Scientist: The target is a colicin D immunity protein domain-containing protein from Enterocloster clostridioformis, possibly just one domain of it. The binder is a nanobody, numbered sequentially along its chain.

Target: MENQVLQQIADYLNGKITKEEYSIIVQEYMTLCGDDLIKRNISFYQKFMESVPDICLYYVDEPDDSDYKEREFRKNIQLIYRELMNLT

Starting nanobody: QVQLQESGGGLVQAGGSLRLSCAASGYTGPIYGSGWYRQAPGKEREFVAAILSRDITLYADSVKGRFTISRDNAKNTVYLQMNSLKPEDTAVYYCAAAIEERRLDPYWGQGTQVTVSS

Predicted starting complex, target first:
């Protein structure tokens, strides 16, 4: 399950999906999997949940052509990706 | 008003198979994600499987390799194929749906009983 979460981040970073598409996937994790995911790997999913939903809220709230929002989203996602890799 | 209805439950012997269906009605827009949960008597509800946007699938470790989630978006229906069933799979199975919006709570079905005898 952690590998699937990491794969979706990698797909964004490699240009296979947009930040908007990734943000929808994050919302679906929260709605359909929520607290049950945290119970499976507390440190990994706590780190994910403390950062990734807020990153999506701040930089993907509306469809936007802003280069600033894309750059900041990518920068923040790259940092959390590195941290999550260390928790698997 | 969105309504989810599970079907396909029943009694089956260990090692057998069942296919659950969950049909959504009362809604004509997109359903981005759907899932299955289960609850045995006296236990907490537990996650079984989900199918998200882009057909991303997630499985609980206890069912991985035995259960397959799929969907037919034209029919607003999600399926759970359950193979190699064990007595520990005995539970009421609930369908859940994530509908596009900033809604954190999924819509829930009423449940269908699956009983696996030894």
């Amino acid at each position: 399950m952690e590998n699937q979460v990491l794969q979706q981040i990698a797909d964004y970073l490699n240009g296979k999906i947009t930040k908007e598409e990734y943000s929808i996937i994050v919302q679906e994790y929260m709605t359909l999997c929520g607290d049950d995911l945290i119970k499976r790997n507390i440190s990994f999913y706590q780190k994910f949940m403390e950062s990734v939903p807020d990153i999506c809220l701040y930089y993907v709230d509306e469809p936007d052509d802003s280069d600033y929002k894309e750059r900041e989203f990518r920068k923040n996602i790259q940092l959390i990706y590195r941290e999550l890799m260390n928790l698997t | 008003q969105v309504q989810l209805q599970e079907s396909g439950g029943g009694l089956v012997q260990a090692g057998g198979s069942l296919r659950l269906s969950c049909a959504a009605s009362g809604y004509t827009g997109p359903i981005y994600g759907s899932g299955w949960y289960r609850q045995a008597p006296g236990k907490e509800r537990e996650f079984v499987a989900a199918i998200l946007s882009r057909d991303i699938t997630l499985y609980a470790d206890s069912v991985k390799g035995r259960f397959t989630i799929s969907r037919d978006n034209a029919k607003n229906t999600v399926y759970l194929q359950m193979n190699s069933l064990k007595p520990e799979d005995t539970a009421v199975y609930y369908c859940a749906a994530a509908i596009e919006e900033r809604r954190l709570d999924p819509y829930w079905g009423q449940g269908t009983q699956v009983t696996v005898s030894s």

What is the site like?

Colleague: It is mostly helical. The target presents hydrophobic Ile25, Tyr29, Met30 and Leu32 among polar residues such as Gln27, Glu28 and Thr31, and the nanobody meets them with its three CDR loops and part of its framework. All structures and binding outcomes here come from computation, not measurement.

Scientist: Each step edits the template, meaning the best nanobody so far. What comes of serine in place of Ile56 in CDR2, with aspartate in place of Glu101 in CDR3?

Colleague: The modelled interaction gets much weaker. Ile56 rests against the target's Gln4, Gln8 and Ile25, whereas serine offers only a hydrogen bond to Gln8. Position 101 loses its faint contact with the target's Gln27. Lost hydrophobic packing is a plausible cause, though paired edits cannot be judged separately.

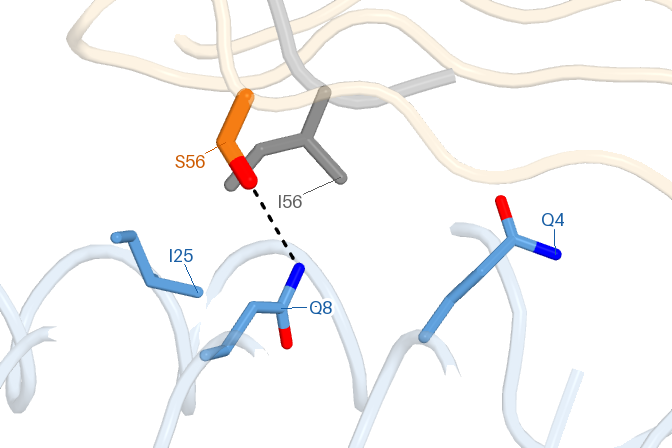
Serine in place of Ile56 near the target's Gln4, Gln8 and Ile25, with the old side chain gray, the new one orange and target residues blue. Each close-up shows one of several predicted models, with close polar atoms joined by dashes; a bond that most other predictions lack is treated as absent in the text.

Scientist: What about tryptophan in place of Gly35 in CDR1, and isoleucine in place of Ala98 in CDR3?

Colleague: They are predicted to destabilize the complex greatly. Tryptophan reaches the target's Thr31 and Leu32, where Ala98 used to sit, while isoleucine lies against Glu28 and Thr31. The binder's Tyr32 loses its packing on the target's Glu28, so the added bulk may crowd the interface.

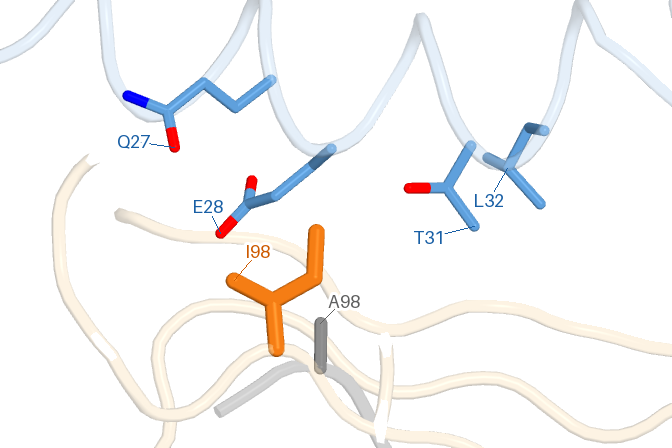
Isoleucine in place of Ala98, with the target's Glu28, Thr31 and Leu32.

Scientist: And arginine in place of Ser53 in CDR2, with threonine in place of Arg103 in CDR3?

Colleague: That is expected to reduce affinity. Ser53 hydrogen-bonds to the target's Glu28 through both backbone and side chain. Arginine keeps the backbone bond, forms a salt bridge there and touches Ile24, while threonine preserves the backbone bond to the target's Thr31. These contacts don't explain the decline.

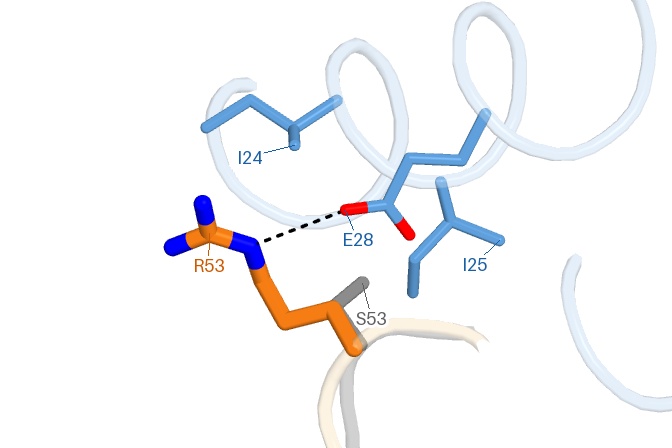
Arginine in place of Ser53, with the target's Ile24 and Glu28.

Scientist: Suppose arginine in place of Ser53 comes instead with isoleucine in place of Ala50, also in CDR2.

Colleague: The modelled interaction is far weaker, and no reliable binding arrangement emerges, so there are no new contacts to interpret. Ala50 only grazes the target's Cys33 in the template, but may lack room for a branched side chain.

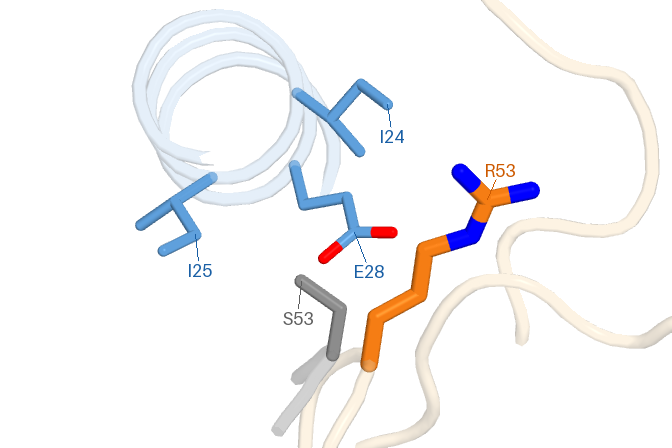
Arginine in place of Ser53, shown with the target's Ile24, Ile25 and Glu28.

Scientist: How about valine in place of Leu52 in CDR2, and leucine in place of Arg102 in CDR3?

Colleague: Expect a large reduction in affinity. Valine still meets the target's Glu28 and Tyr29, though it is shorter. Leucine gives up Arg102's salt bridge to the target's Asp61 and merely brushes Gln27. Either change could matter, and a new salt bridge from the binder's Arg54 to the target's Glu21 apparently does not compensate.

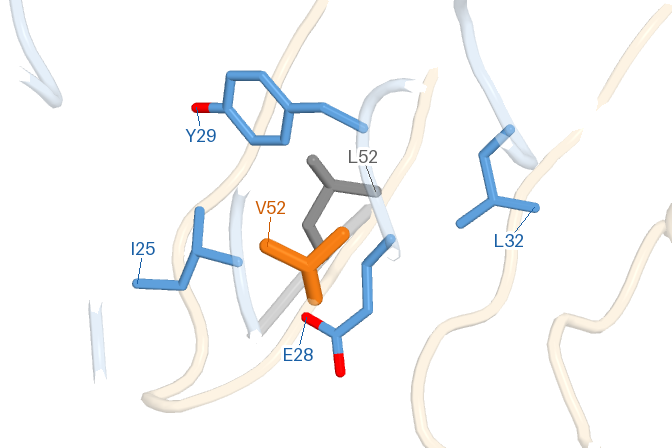
Valine in place of Leu52, with the target's Glu28 and Tyr29.

Scientist: What follows from glutamate in place of Gly33 in CDR1, and valine in place of Leu104 in CDR3?

Colleague: The pair is predicted to destabilize the complex. Where glycine hardly touches the target, glutamate presses on Glu28 and Leu32, bringing two negative charges together. Valine loses Leu104's contact with the target's Met30. Both repulsion and lost packing may contribute.

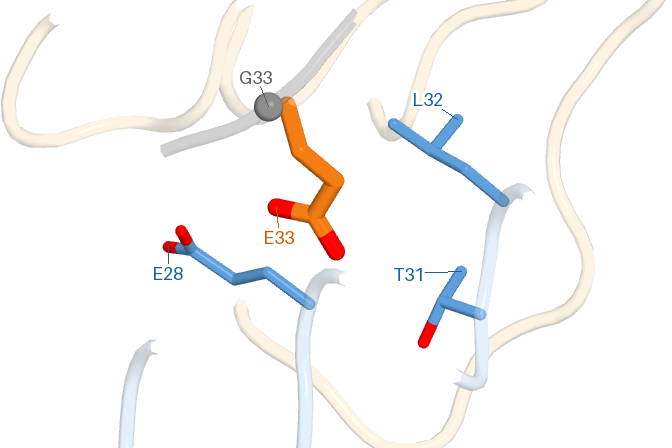
Glutamate in place of Gly33, with the target's Glu28, Thr31 and Leu32.

Scientist: And leucine in place of Ile31 in CDR1, with valine in place of Leu58 in CDR2?

Colleague: The modelled interaction gets stronger, and this becomes the template. Position 31 has no stable contact before or after. Valine keeps Leu58's contacts with the target's Met1 and Tyr29, and exchanges Gln4 for Cys33. The binder's Ala50 now meets the target's Leu32, and Arg54 pairs with the target's Glu21. The smaller side chain may let CDR2 settle better, though neither edit is isolated.

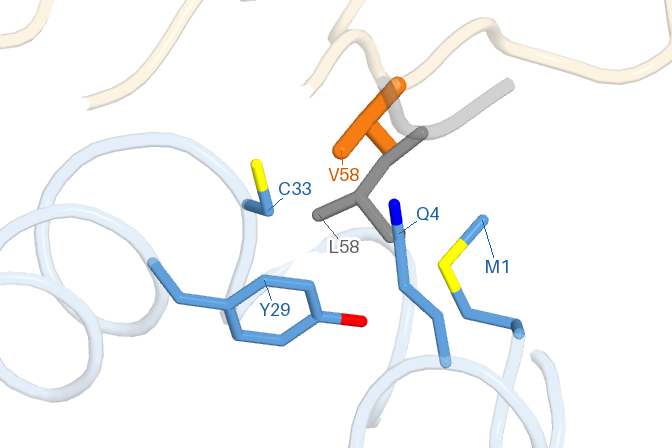
Valine in place of Leu58, with the target's Met1, Gln4, Tyr29 and Cys33.

Scientist: What about asparagine in place of Ile56, with histidine in place of Arg102?

Colleague: Affinity is expected to fall. Ile56 packs against the target's Ile25, while asparagine only skims that residue, Gln8 and Asp11. Arg102 has no stable contact in this template, and histidine scarcely reaches the target's Gln27. Together with the serine result, this suggests that position 56 needs a hydrophobic side chain.

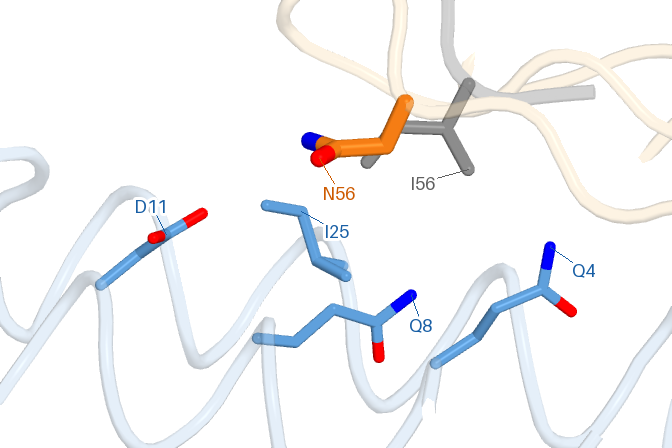
Asparagine in place of Ile56, with the target's Gln8, Asp11 and Ile25.

Scientist: Take proline in place of Arg103 and tyrosine in place of Leu104.

Colleague: These are predicted to stabilize the complex, and both carry forward. The old residues make only glancing contacts in the template. Proline now rests on the target's Gln27, and tyrosine lies across Gln27, Met30, Met49 and Pro53, with a backbone hydrogen bond to Thr31. The ring probably covers this largely hydrophobic patch better, and proline may stiffen the loop.

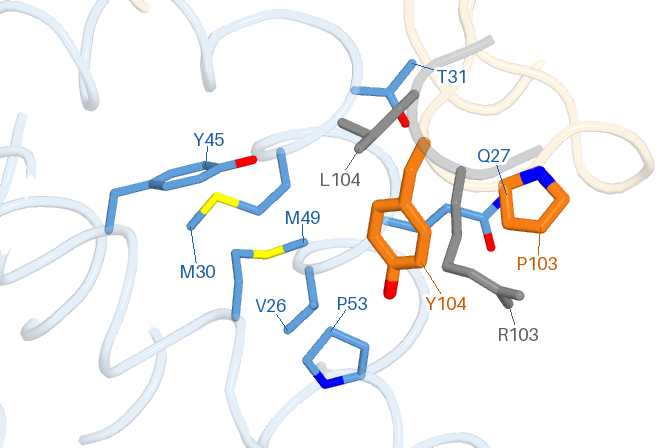
Tyrosine in place of Leu104 and proline in place of Arg103, with the target's Gln27, Met30, Thr31, Met49 and Pro53.

Scientist: What happens with threonine in place of Ser34 in CDR1, and glycine in place of Tyr104?

Colleague: The modelled interaction weakens. Position 34 just brushes the target's Leu32 either way. Glycine retains the backbone bond to the target's Thr31 but loses all the ring's packing, which points to the tyrosine side chain as useful.

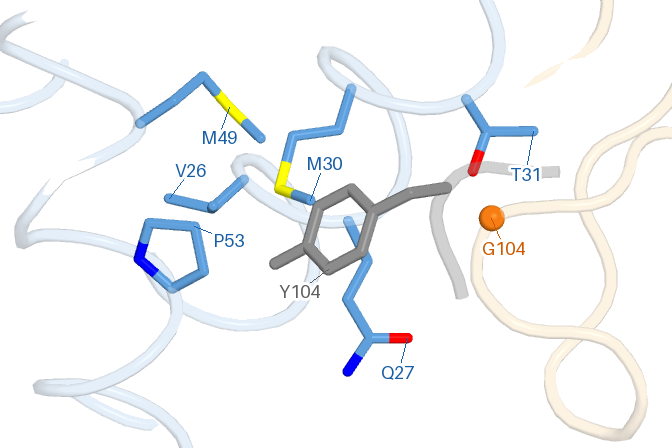
Glycine in place of Tyr104, with the target's Gln27, Met30, Thr31, Met49 and Pro53.

Scientist: And lysine in place of Val58, with arginine in place of Ala98?

Colleague: They are expected to reduce affinity sharply. Lysine keeps valine's contacts, reaches the target's Leu37 and hydrogen-bonds to Gln4. Arginine trades Ala98's packing on the target's Thr31 and Leu32 for a hydrogen bond to Gln27. Long, charged side chains may suit these largely nonpolar spots poorly despite the new bonds.

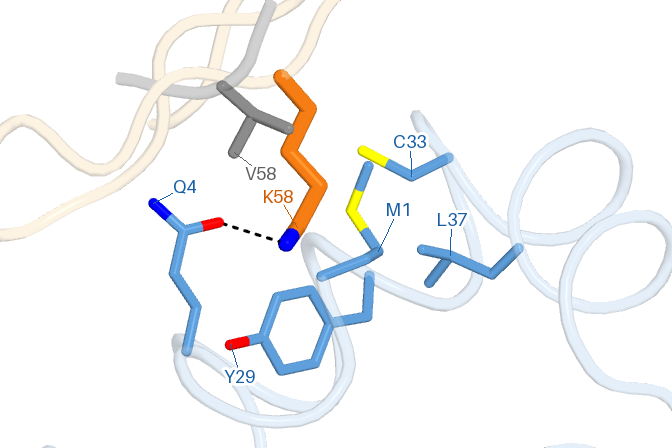
Lysine in place of Val58, with the target's Met1, Gln4, Tyr29, Cys33 and Leu37.

Scientist: What of phenylalanine in place of both Tyr32 and Gly33 in CDR1?

Colleague: The prediction is a strongly destabilized complex, with no dependable placement of the nanobody. In the template, Tyr32 lies against the target's Ile24, Gln27 and Glu28, and Gly33 sits beside Glu28 and Leu32. A ring may not fit in glycine's space, although the lost tyrosine hydroxyl could also matter.

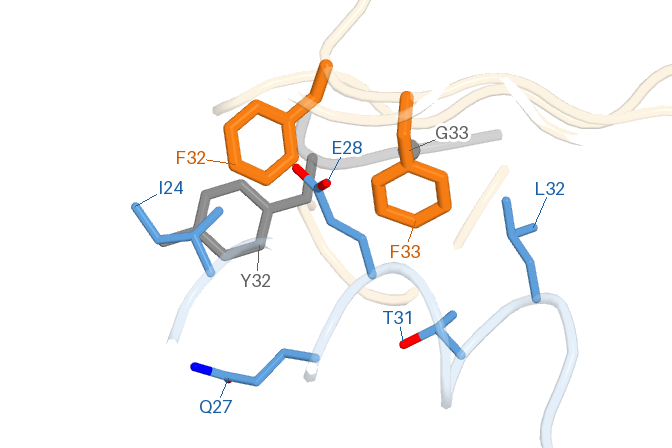
Phenylalanine in place of Tyr32 and Gly33, with the target's Ile24, Gln27, Glu28 and Leu32.

Scientist: How does threonine in place of Ser34 fare with glutamate in place of Asp105 in CDR3?

Colleague: This is expected to enhance affinity, and it becomes the template. Positions 34 and 105 still only graze the target's Leu32 and Thr31, respectively, so any benefit seems indirect. CDR1 contacts rearrange: the binder's Pro30 meets the target's Ile24 and the binder's Leu31 meets Gln27 and Glu28, while its Tyr32 gives up packing on Ile24 and Glu28. Threonine's appearance here also suggests that glycine caused its earlier setback.

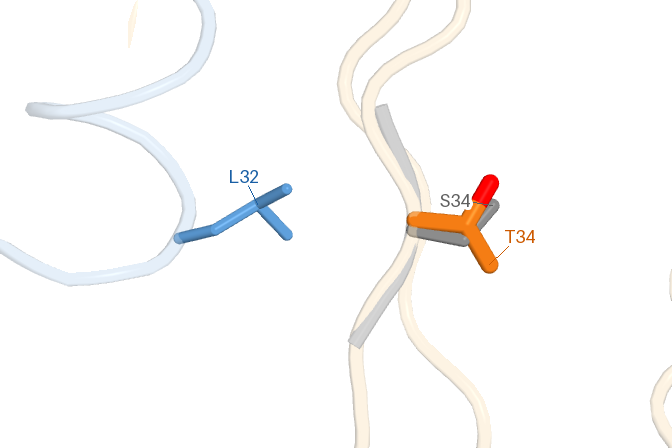
Threonine in place of Ser34, with the target's Leu32.

Scientist: What about tyrosine in place of Arg54 in CDR2, and valine in place of Ala96 at the base of CDR3?

Colleague: The modelled interaction gets much weaker. Tyrosine lies against the target's Glu21 and Ile25, giving up arginine's salt bridge to Glu21 and its contact with Ile17. Valine presses more closely on the target's Leu32. The binder's Pro30 and Leu31 lose their packing, and new framework salt bridges apparently cannot offset the losses.

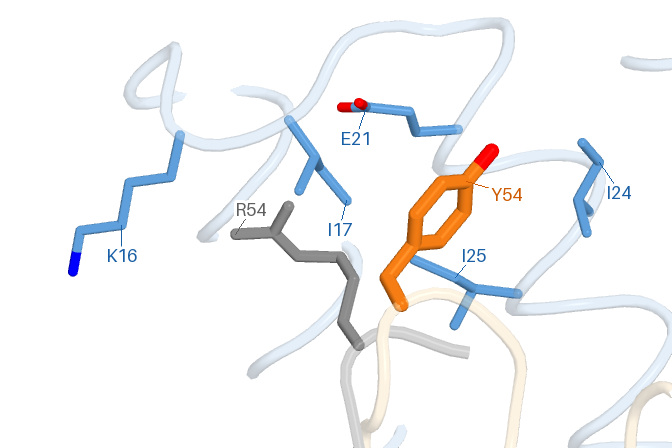
Tyrosine in place of Arg54, with the target's Ile17, Glu21 and Ile25.

Scientist: And histidine in place of Leu31, with methionine in place of Ala50?

Colleague: A large drop in affinity is expected. Histidine loses leucine's packing on the target's Gln27 and Glu28. Methionine adds the target's Met1 to alanine's contact with Leu32, but the binder's Tyr37 stops packing against that leucine. As with isoleucine, extra bulk at position 50 may disturb the fit.

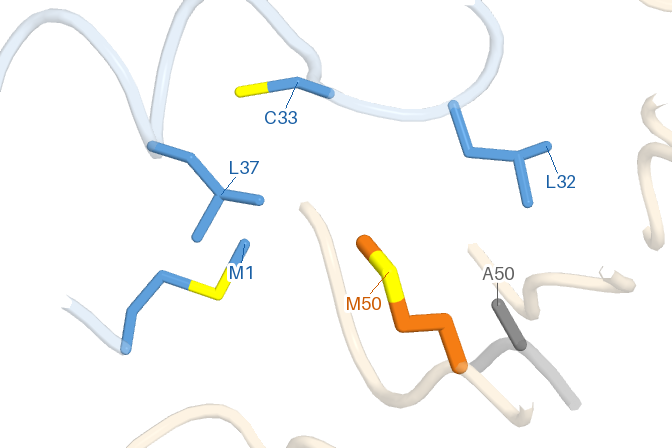
Methionine in place of Ala50, with the target's Met1 and Leu32.

Scientist: What comes of glutamate in place of Gly33, with alanine in place of Pro106 in CDR3?

Colleague: They are predicted to destabilize the complex severely. Gly33's backbone hydrogen bond to the target's Glu28 gives way to a close approach of like charges, and alanine loses proline's contact with the target's Thr31. The nanobody shifts, and its Pro30 and Leu31 lose their packing. Position 33 again seems to have little tolerance for a larger residue.

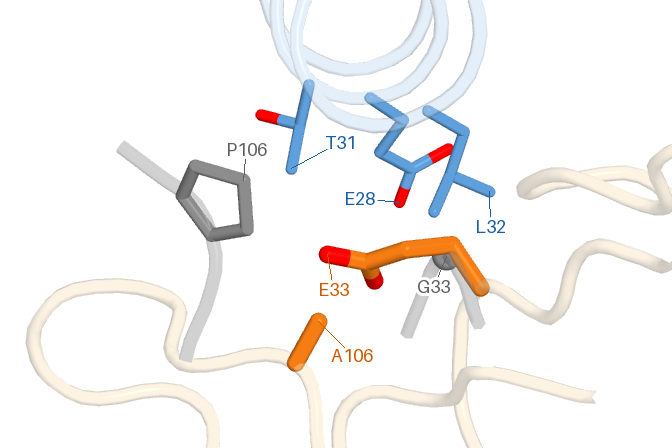
Glutamate in place of Gly33 and alanine in place of Pro106, with the target's Glu28, Thr31 and Leu32.

Scientist: Which design comes out best?

Colleague: The one carrying Leu31, Thr34, Val58, Pro103, Tyr104 and Glu105. Its modelled interaction is far stronger than the starting nanobody's, and its interface is predicted with confidence.

Final nanobody: QVQLQESGGGLVQAGGSLRLSCAASGYTGPLYGTGWYRQAPGKEREFVAAILSRDITVYADSVKGRFTISRDNAKNTVYLQMNSLKPEDTAVYYCAAAIEERPYEPYWGQGTQVTVSS

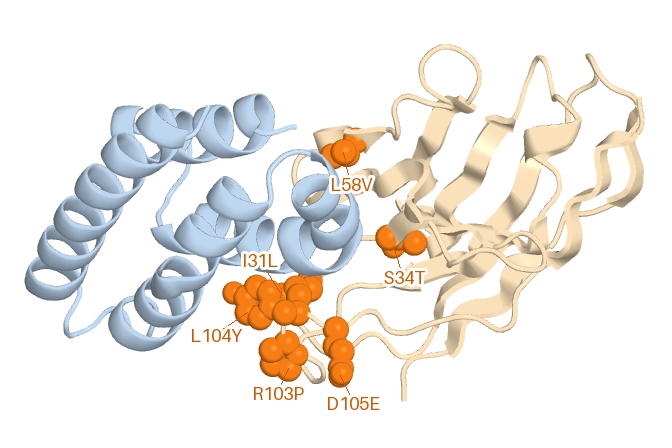
The whole final complex, with the target pale blue, the binder pale orange and side chains that differ from the start as orange spheres.

Scientist: So what does this target want from a binder?

Colleague: The predictions favor a close fit around the target's Glu28, Thr31 and Leu32. The binder supplies this with small Gly33, Ala50 and Ala98, hydrogen bonds to Glu28 from Ser53 and the CDR1 backbone, and packing from Leu31, Tyr37, Phe47, Leu52 and Pro106. They also favor hydrophobic Ile56 against the target's Ile25, compact Val58 against its Tyr29 and Cys33, and aromatic Tyr104 across its Met30, Met49 and Pro53. At the edges, the binder's Arg54 and Asp61 complement the target's Glu21 and Arg40.

Since the edits come in pairs, individual preferences remain inferences. The predictions argue against bulk at binder positions 33, 50 and 98, negative charge beside the target's Glu28, polar replacements at 56, and small side chains at 104.